# Reshaping a minibinder against an Aeribacillus DUF2521 protein

An arginine on one helix of the target, a DUF2521 domain-containing protein from Aeribacillus, stood out in the site, pressed against the minibinder's first helix and close to another arginine there. Every structure and binding effect described here was computed, not measured.

Target sequence: MNVITDFNERRQEKKLLTERKMLKDLPIRKLKNMIDEWFNPFFQKRFHKTAMEEECVHSAIESFLLGAAYSRFGYYGESMEQANTRCIQEEQELINNLFDNILYLARESNDDFVMESIYLTCQHFIHYWWEEGFLAGKKRYKLKL

Starting binder: SKAEAALRLRQGIVAFLIRLQSEPDPQKLRNALQRLREAAQAFSEEGRRRIAAFIRSLARQLRQGPREVTEEDVVRAILRE

The two are predicted to dock like this:
Amino acid sequence: MNVITDFNERRQEKKLLTERKMLKDLPIRKLKNMIDEWFNPFFQKRFHKTAMEEECVHSAIESFLLGAAYSRFGYYGESMEQANTRCIQEEQELINNLFDNILYLARESNDDFVMESIYLTCQHFIHYWWEEGFLAGKKRYKLKL
Amino acid sequence: SKAEAALRLRQGIVAFLIRLQSEPDPQKLRNALQRLREAAQAFSEEGRRRIAAFIRSLARQLRQGPREVTEEDVVRAILRE
């Protein structure tokens, strides 16, 4: 293993350790309530609600960790909006993935109006959890001083 | 890697604890819990104790009603050999 490869492996290990610690700061009660309030209205059949909940939880966790990963820029003086632009494509991918999964699970209710509502809900949901991760990560990074 | 497996297990625990709040079928919860226990077997006793602490820290956020499967059952399953 050369020096460059060893450096990258150590960086990846530290990243994963940080992500594990960040999950302790995830407000899971709020997450549960938000899923119930924002997404349950799109689902009339109860057997899809467990799958919808799992998709929302996975997406929220990924968004939270993404926000935390970019929180160091906020610590060094960037606004939340400036830091978000650095990962806007990654955030958009999370939005699109959640949208596709929710739309599939809710297909009996889909007309153009409902589809737009689902997309906007996914967009706000992902960005909300990105911000939560950014703020939690910035606080944790600051306390390492 | 072991670090990736540890992260995935913590993510799965978050999903399980949330599901615990709404899943009415205790057998489905026990089946999901067994899968978490199996994933935890890849870790040392110390690693499992750290996971148990993680579970307890998150469970304090959750309102608990009468349930056949509880957050302490999850901790017990994770710590069991």
């Amino acid at each position: 293993m050369n020096v460059i490869t060893d450096f990258n492996e150590r960086r990846q290990e530290k990243k994963l350790l940080t992500e594990r610690k960040m999950l302790k700061d995830l407000p899971i009660r709020k997450l549960k309530n938000m899923i119930d309030e924002w997404f349950n209205p799109f689902f009339q059949k109860r057997f899809h609600k467990t799958a919808m909940e799992e998709e929302c939880v996975h997406s929220a966790i990924e968004s939270f960790l993404l926000g935390a990963a970019y929180s160091r820029f906020g610590y060094y003086g960037e606004s939340m909006e400036q830091a978000n632009t650095r990962c806007i494509q990654e955030e958009q991918e999370l939005i699109n993935n959640l949208f596709d999964n929710i739309l599939y699970l809710a297909r009996e209710s889909n007309d153009d109006f409902v589809m737009e509502s689902i997309y906007l809900t996914c967009q706000h949901f992902i960005h909300y959890w990105w911000e939560e991760g950014f703020l939690a990560g910035k606080k944790r990074y600051k306390l390492k001083l | 890697s072991k670090a990736e497996a540890a992260l995935r297990l913590r993510q799965g625990i978050v999903a399980f604890l949330i599901r615990l709040q709404s899943e009415p079928d205790p057998q489905k919860l026990r089946n999901a819990l067994q899968r978490l226990r199996e994933a935890a077997q890849a870790f040392s006793e110390e690693g499992r104790r750290r996971i148990a602490a993680f579970i307890r820290s998150l469970a304090r956020q959750l309102r608990q009603g009468p349930r056949e499967v509880t957050e302490e059952d999850v901790v017990r399953a994770i710590l069991r050999e």

That target arginine was R20. Beyond it ran a hydrophobic strip (L23, L26, I28, V57, I61), bordered by charged residues and covered by the binder's first and third helices. Each mutant was made from the running best and compared with it.

## A3N/E23Q

Binder A3 rested on target L16, and binder E23 grazed target T50. The mutant was predicted to bind far worse. It had no reliable pose to explain why.

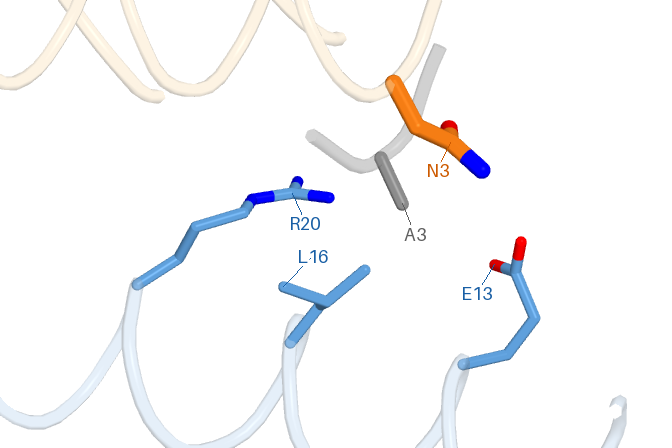
A3N laid onto the earlier pose near target E13, L16 and R20, with old side chains gray, new ones orange and target residues blue. Only one of the repeated predictions is pictured each time, with dashes for its possible hydrogen bonds; only those that persist from model to model count as bonds in the text.

## A3V/E4R/A6V

Binder A3 and E4 lay against target L16, and A6 against target R20. Computed binding was essentially unchanged. The replacements kept those partners and V3 also reached target L17, suggesting a tolerant edge. The starting design stayed.

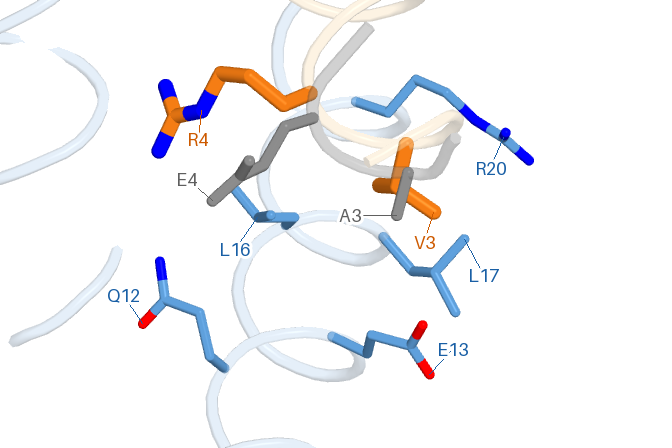
A3V and E4R near target Q12, E13, L16, L17 and R20.

## S1D/Q21F

Binder S1 brushed target L16, while Q21 packed against target K32. Predicted affinity fell sharply. Without a dependable pose, neither replacement could be singled out.

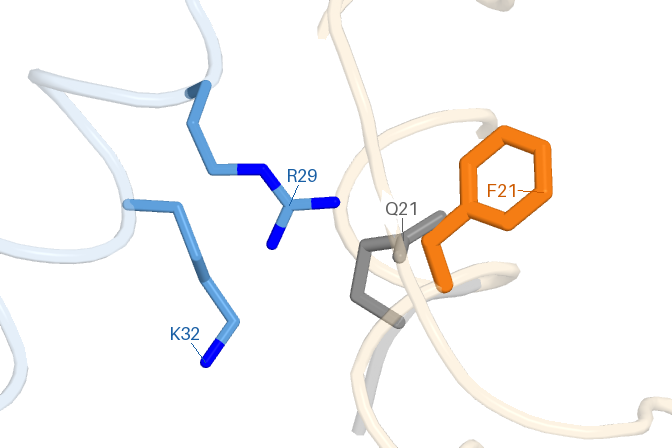
Q21F laid onto the earlier pose beside target R29 and K32.

## A32E

A32, on the binder's second helix, had no stable target contact. This replacement was expected to help, and it entered the running best. E32 sat near the like-charged target E54, which hardly explained the gain. The benefit may have been indirect: binder R19 gained a salt bridge to target E53, and the backbone of binder L62 hydrogen-bonded to target R29.

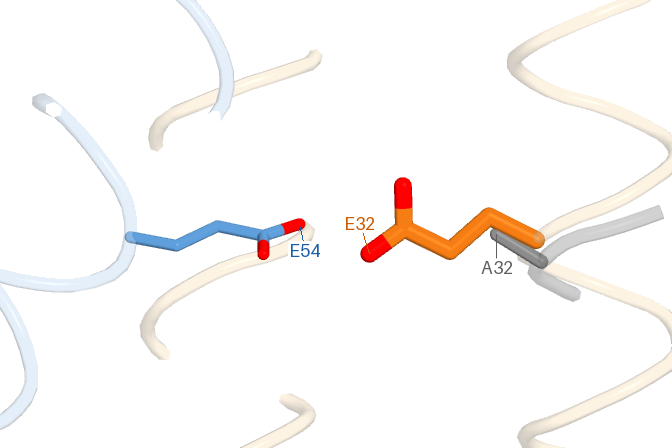
A32E near target E54.

## P24D/F54Q

Binder P24 touched target R46, and F54 lay across target L23 and K24. The pair was computed to be strongly unfavorable. No convincing pose emerged; losing the ring's hydrophobic cover or the proline's rigidity could have been responsible.

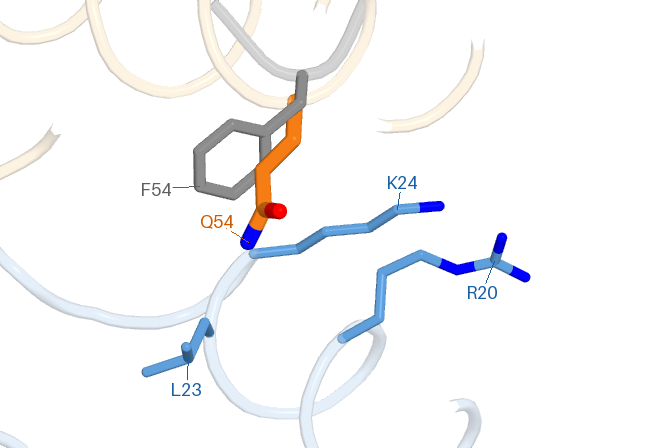
F54Q beside target R20, L23 and K24.

## I18E/R63P

Binder I18 nestled among target I28, L31, K32, E53 and V57, while R63 sat near the like-charged target R29. Predicted affinity held about level, and the running best stayed. The binder, however, took a different pose, with E18 salt-bridging target R20 and P63 against target E9 and Q12. This was therefore no evidence that the original pocket accepted a charge.

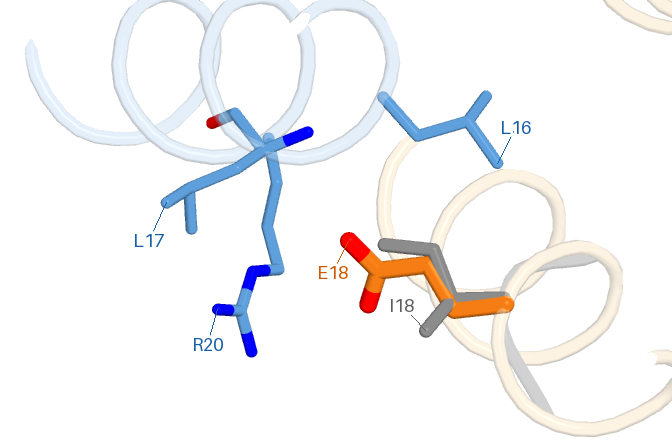
I18E near target L16, L17 and R20, with the old binder laid onto the new pose.

## Q11L/L58Y

Binder Q11 packed against target I61, and L58 against target K24. Computed binding went down steeply. The pose was too uncertain to separate lost polarity at 11 from added bulk at 58.

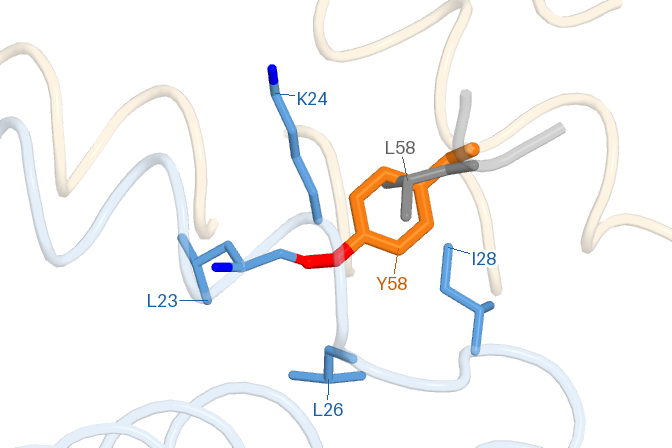
L58Y near target L23, K24, L26 and I28.

## Q41E/A53E

Neither binder Q41 nor A53 touched the target consistently. The mutant was predicted to bind better and became the running best. Binder E41 still made no lasting contact, and E53 only skimmed target K24. Attraction to that lysine was plausible, but neither replacement was tested alone.

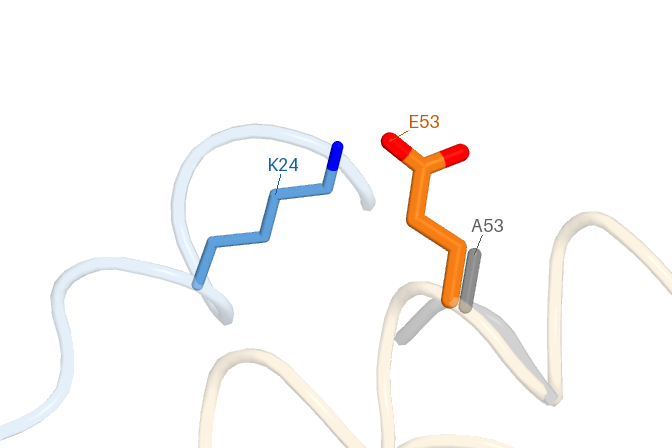
A53E near target K24.

## Q21E/S22Q/F54Y

Binder Q21 grazed target R29 and K32, S22 hydrogen-bonded to that same lysine, and F54 covered target L23 and K24. Together the replacements were expected to hurt badly. No pose was trustworthy. As with F54Q, position 54 had become more polar, though again alongside other changes.

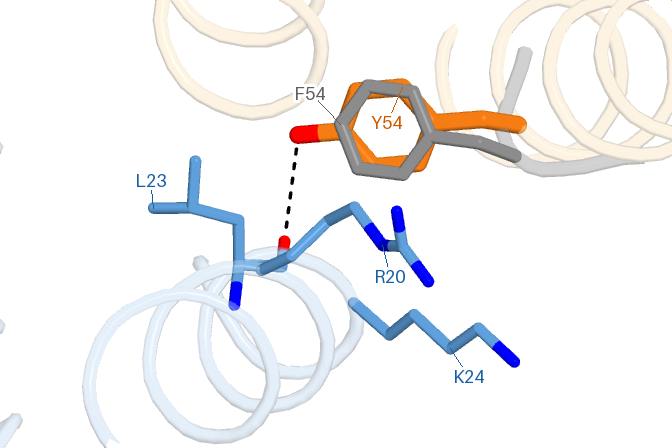
F54Y beside target R20, L23 and K24.

## R63L

Binder R63 packed against target R29 despite their shared charge. Predicted affinity dropped a long way. L63 had no stable contact, and binder Q61 came off target P27. Hydrogen bonds gained elsewhere apparently did not compensate, and removing the repulsion was not enough.

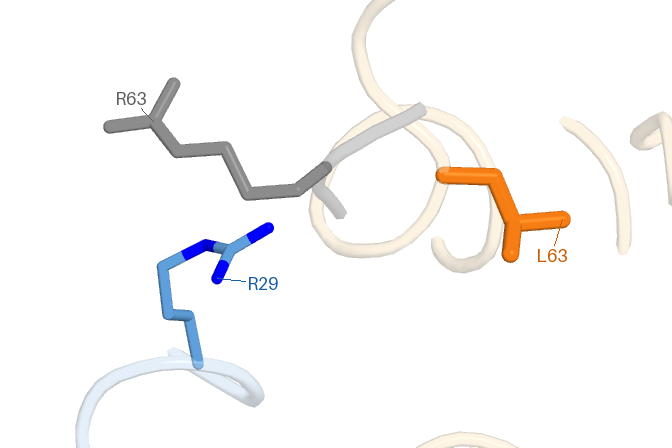
R63L near target R29.

## A6S/L58F/R63I

Binder A6 touched target R20, L58 lay on target K24 and I28, and R63 met target R29. This mutant was predicted to bind much worse and had no credible pose. Given R63L, the isoleucine was a suspect, but so was another aromatic ring at 58.

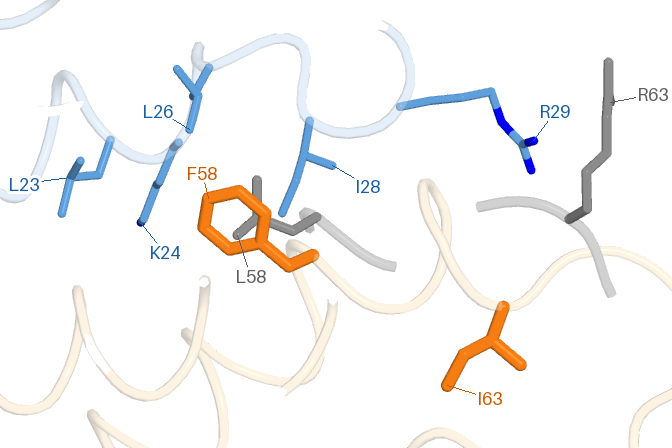
L58F and R63I near target L23, K24, L26, I28 and R29.

## R63W

Tryptophan replaced the binder arginine lying against target R29. Computed binding went down, though less than with leucine. W63 also failed to hold a contact, suggesting that this loop position offered no pocket for a hydrophobic group.

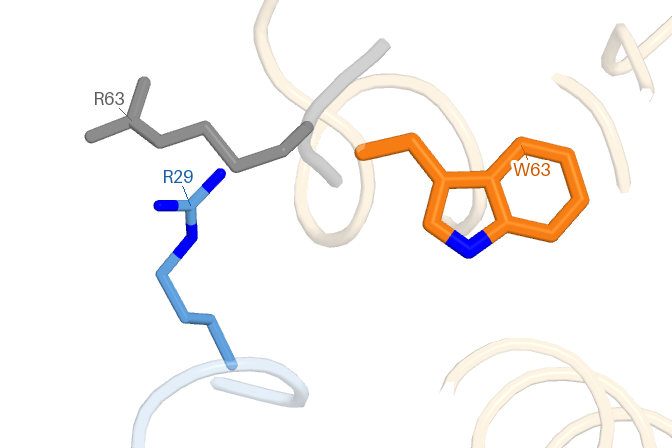
R63W near target R29.

## R10Y/A42P

Binder R10 pressed against the like-charged target R20, while A42 lay in a loop without steady target contact. Predicted affinity rose, and both replacements were kept. Y10 packed against target R20 and L23 and hydrogen-bonded to the backbone of target L16. Binder Q11 also gained a hydrogen bond to the backbone of target H58. Exchanging repulsion for aromatic packing probably helped, although P42, still out of contact, might have stiffened its loop.

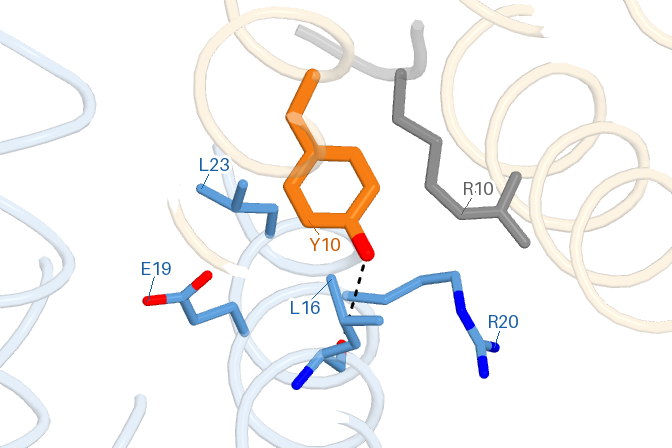
R10Y among target L16, E19, R20 and L23.

## K2L/A15I

Binder K2 brushed target L16, and A15 rested on target V57. The pair was computed to be unfavorable. L2 made no lasting contact, while I15 reached target E54 as well as V57. Binder Q11 lost its hydrogen bond and I18 left target L31, perhaps offsetting the added packing.

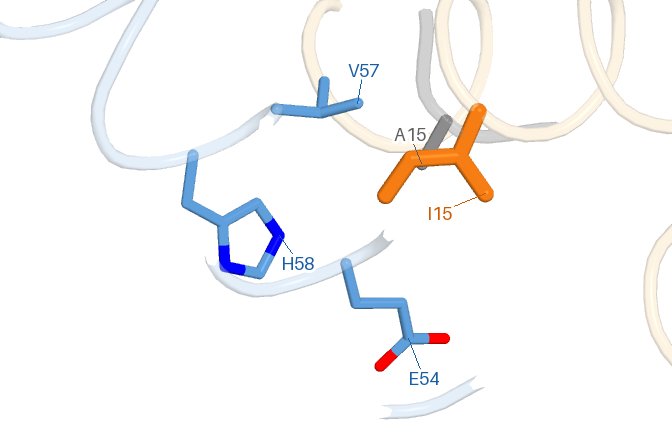
A15I near target E54, V57 and H58.

## Q11V/I51Q

Binder Q11 packed against target H58 and I61 and hydrogen-bonded to the histidine's backbone; I51 had no steady target partner. The replacements were expected to hurt greatly. V11 kept the packing but could not supply that bond. Q51, also out of contact, might have weakened the binder's own fold.

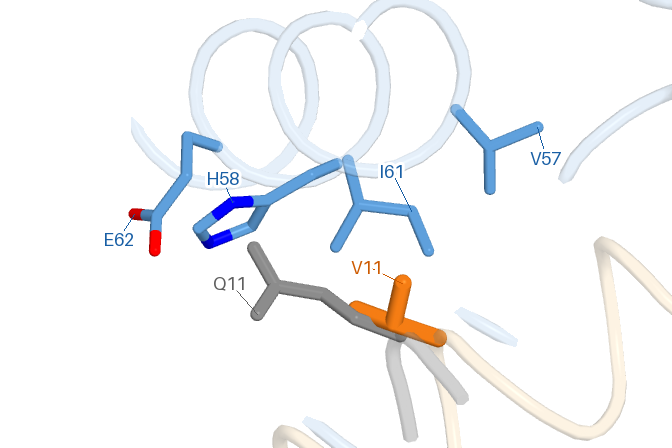
Q11V near target V57, H58, I61 and E62.

## R8H/A15I/R63E

Binder R8 formed a salt bridge with target E62, A15 touched target V57, and R63 now only grazed target R29. Computed binding went up, making this the running best. H8 lost the bridge, but E63 packed against target R29 and formed one there, an attraction unavailable to leucine or tryptophan. The charge reversal was a likely contributor, though not isolated. I15 made the same contacts as in K2L/A15I, so its own effect remained unclear.

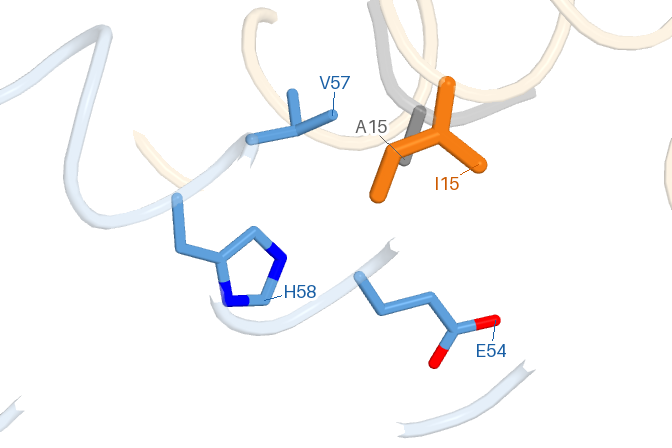
A15I beside target E54, V57 and H58.

## A3I/K28Y

Binder A3 lightly touched target Q12 and L16, and K28 sat near the like-charged target R46. Predicted affinity fell heavily. I3 and Y28 both packed against those neighbors, yet binder Y10 left target L23, Q11 lost its hydrogen bond and E63 no longer packed on target R29. The added bulk may have shifted the binder off more useful contacts.

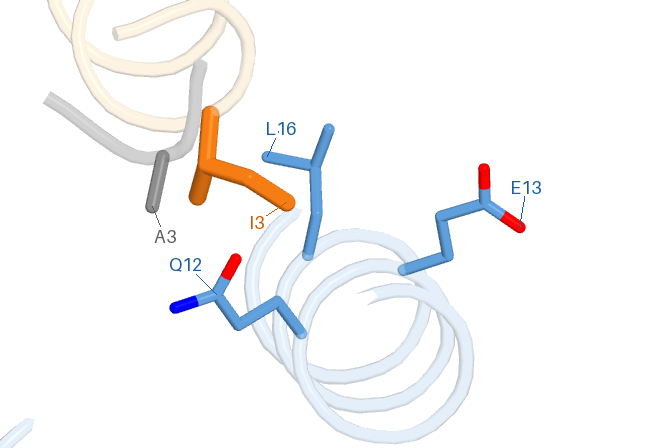
A3I near target Q12, E13 and L16.

## The final design and what the target wants

The overall best was the R8H/A15I/R63E mutant, which also carried A32E, Q41E/A53E and R10Y/A42P. It was predicted to bind far better than the start, with a confidently modelled interface.

Final binder: SKAEAALHLYQGIVIFLIRLQSEPDPQKLRNELQRLREAAEPFSEEGRRRIAEFIRSLARQLEQGPREVTEEDVVRAILRE

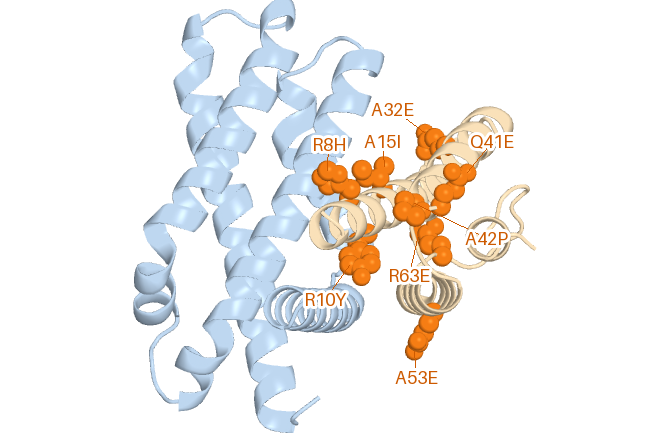
The final complex, with the target pale blue, the binder pale orange and side chains that differ from the start as orange spheres.

The predictions favored a hydrophobic center, with binder V14, I15, L17 and I18 over target L26, I28 and V57, and binder F54 and L58 against target L23 and K24. Tyrosine at binder position 10 suited target R20. Binder glutamines at 11 and 61 supplied hydrogen bonds to the target backbone, at H58 and at L26 and I28 respectively.

Around the rim, the favored design paired opposite charges: binder R19 with target E53 and E54, and binder E23, E53 and E63 with target R46, K24 and R29 respectively.

The clearest thing to avoid was a hydrophobic side chain at binder position 63. Polar replacements at 54, aromatic ones at 58 and aliphatic ones at 11 also accompanied large predicted losses, although always in combination with other changes.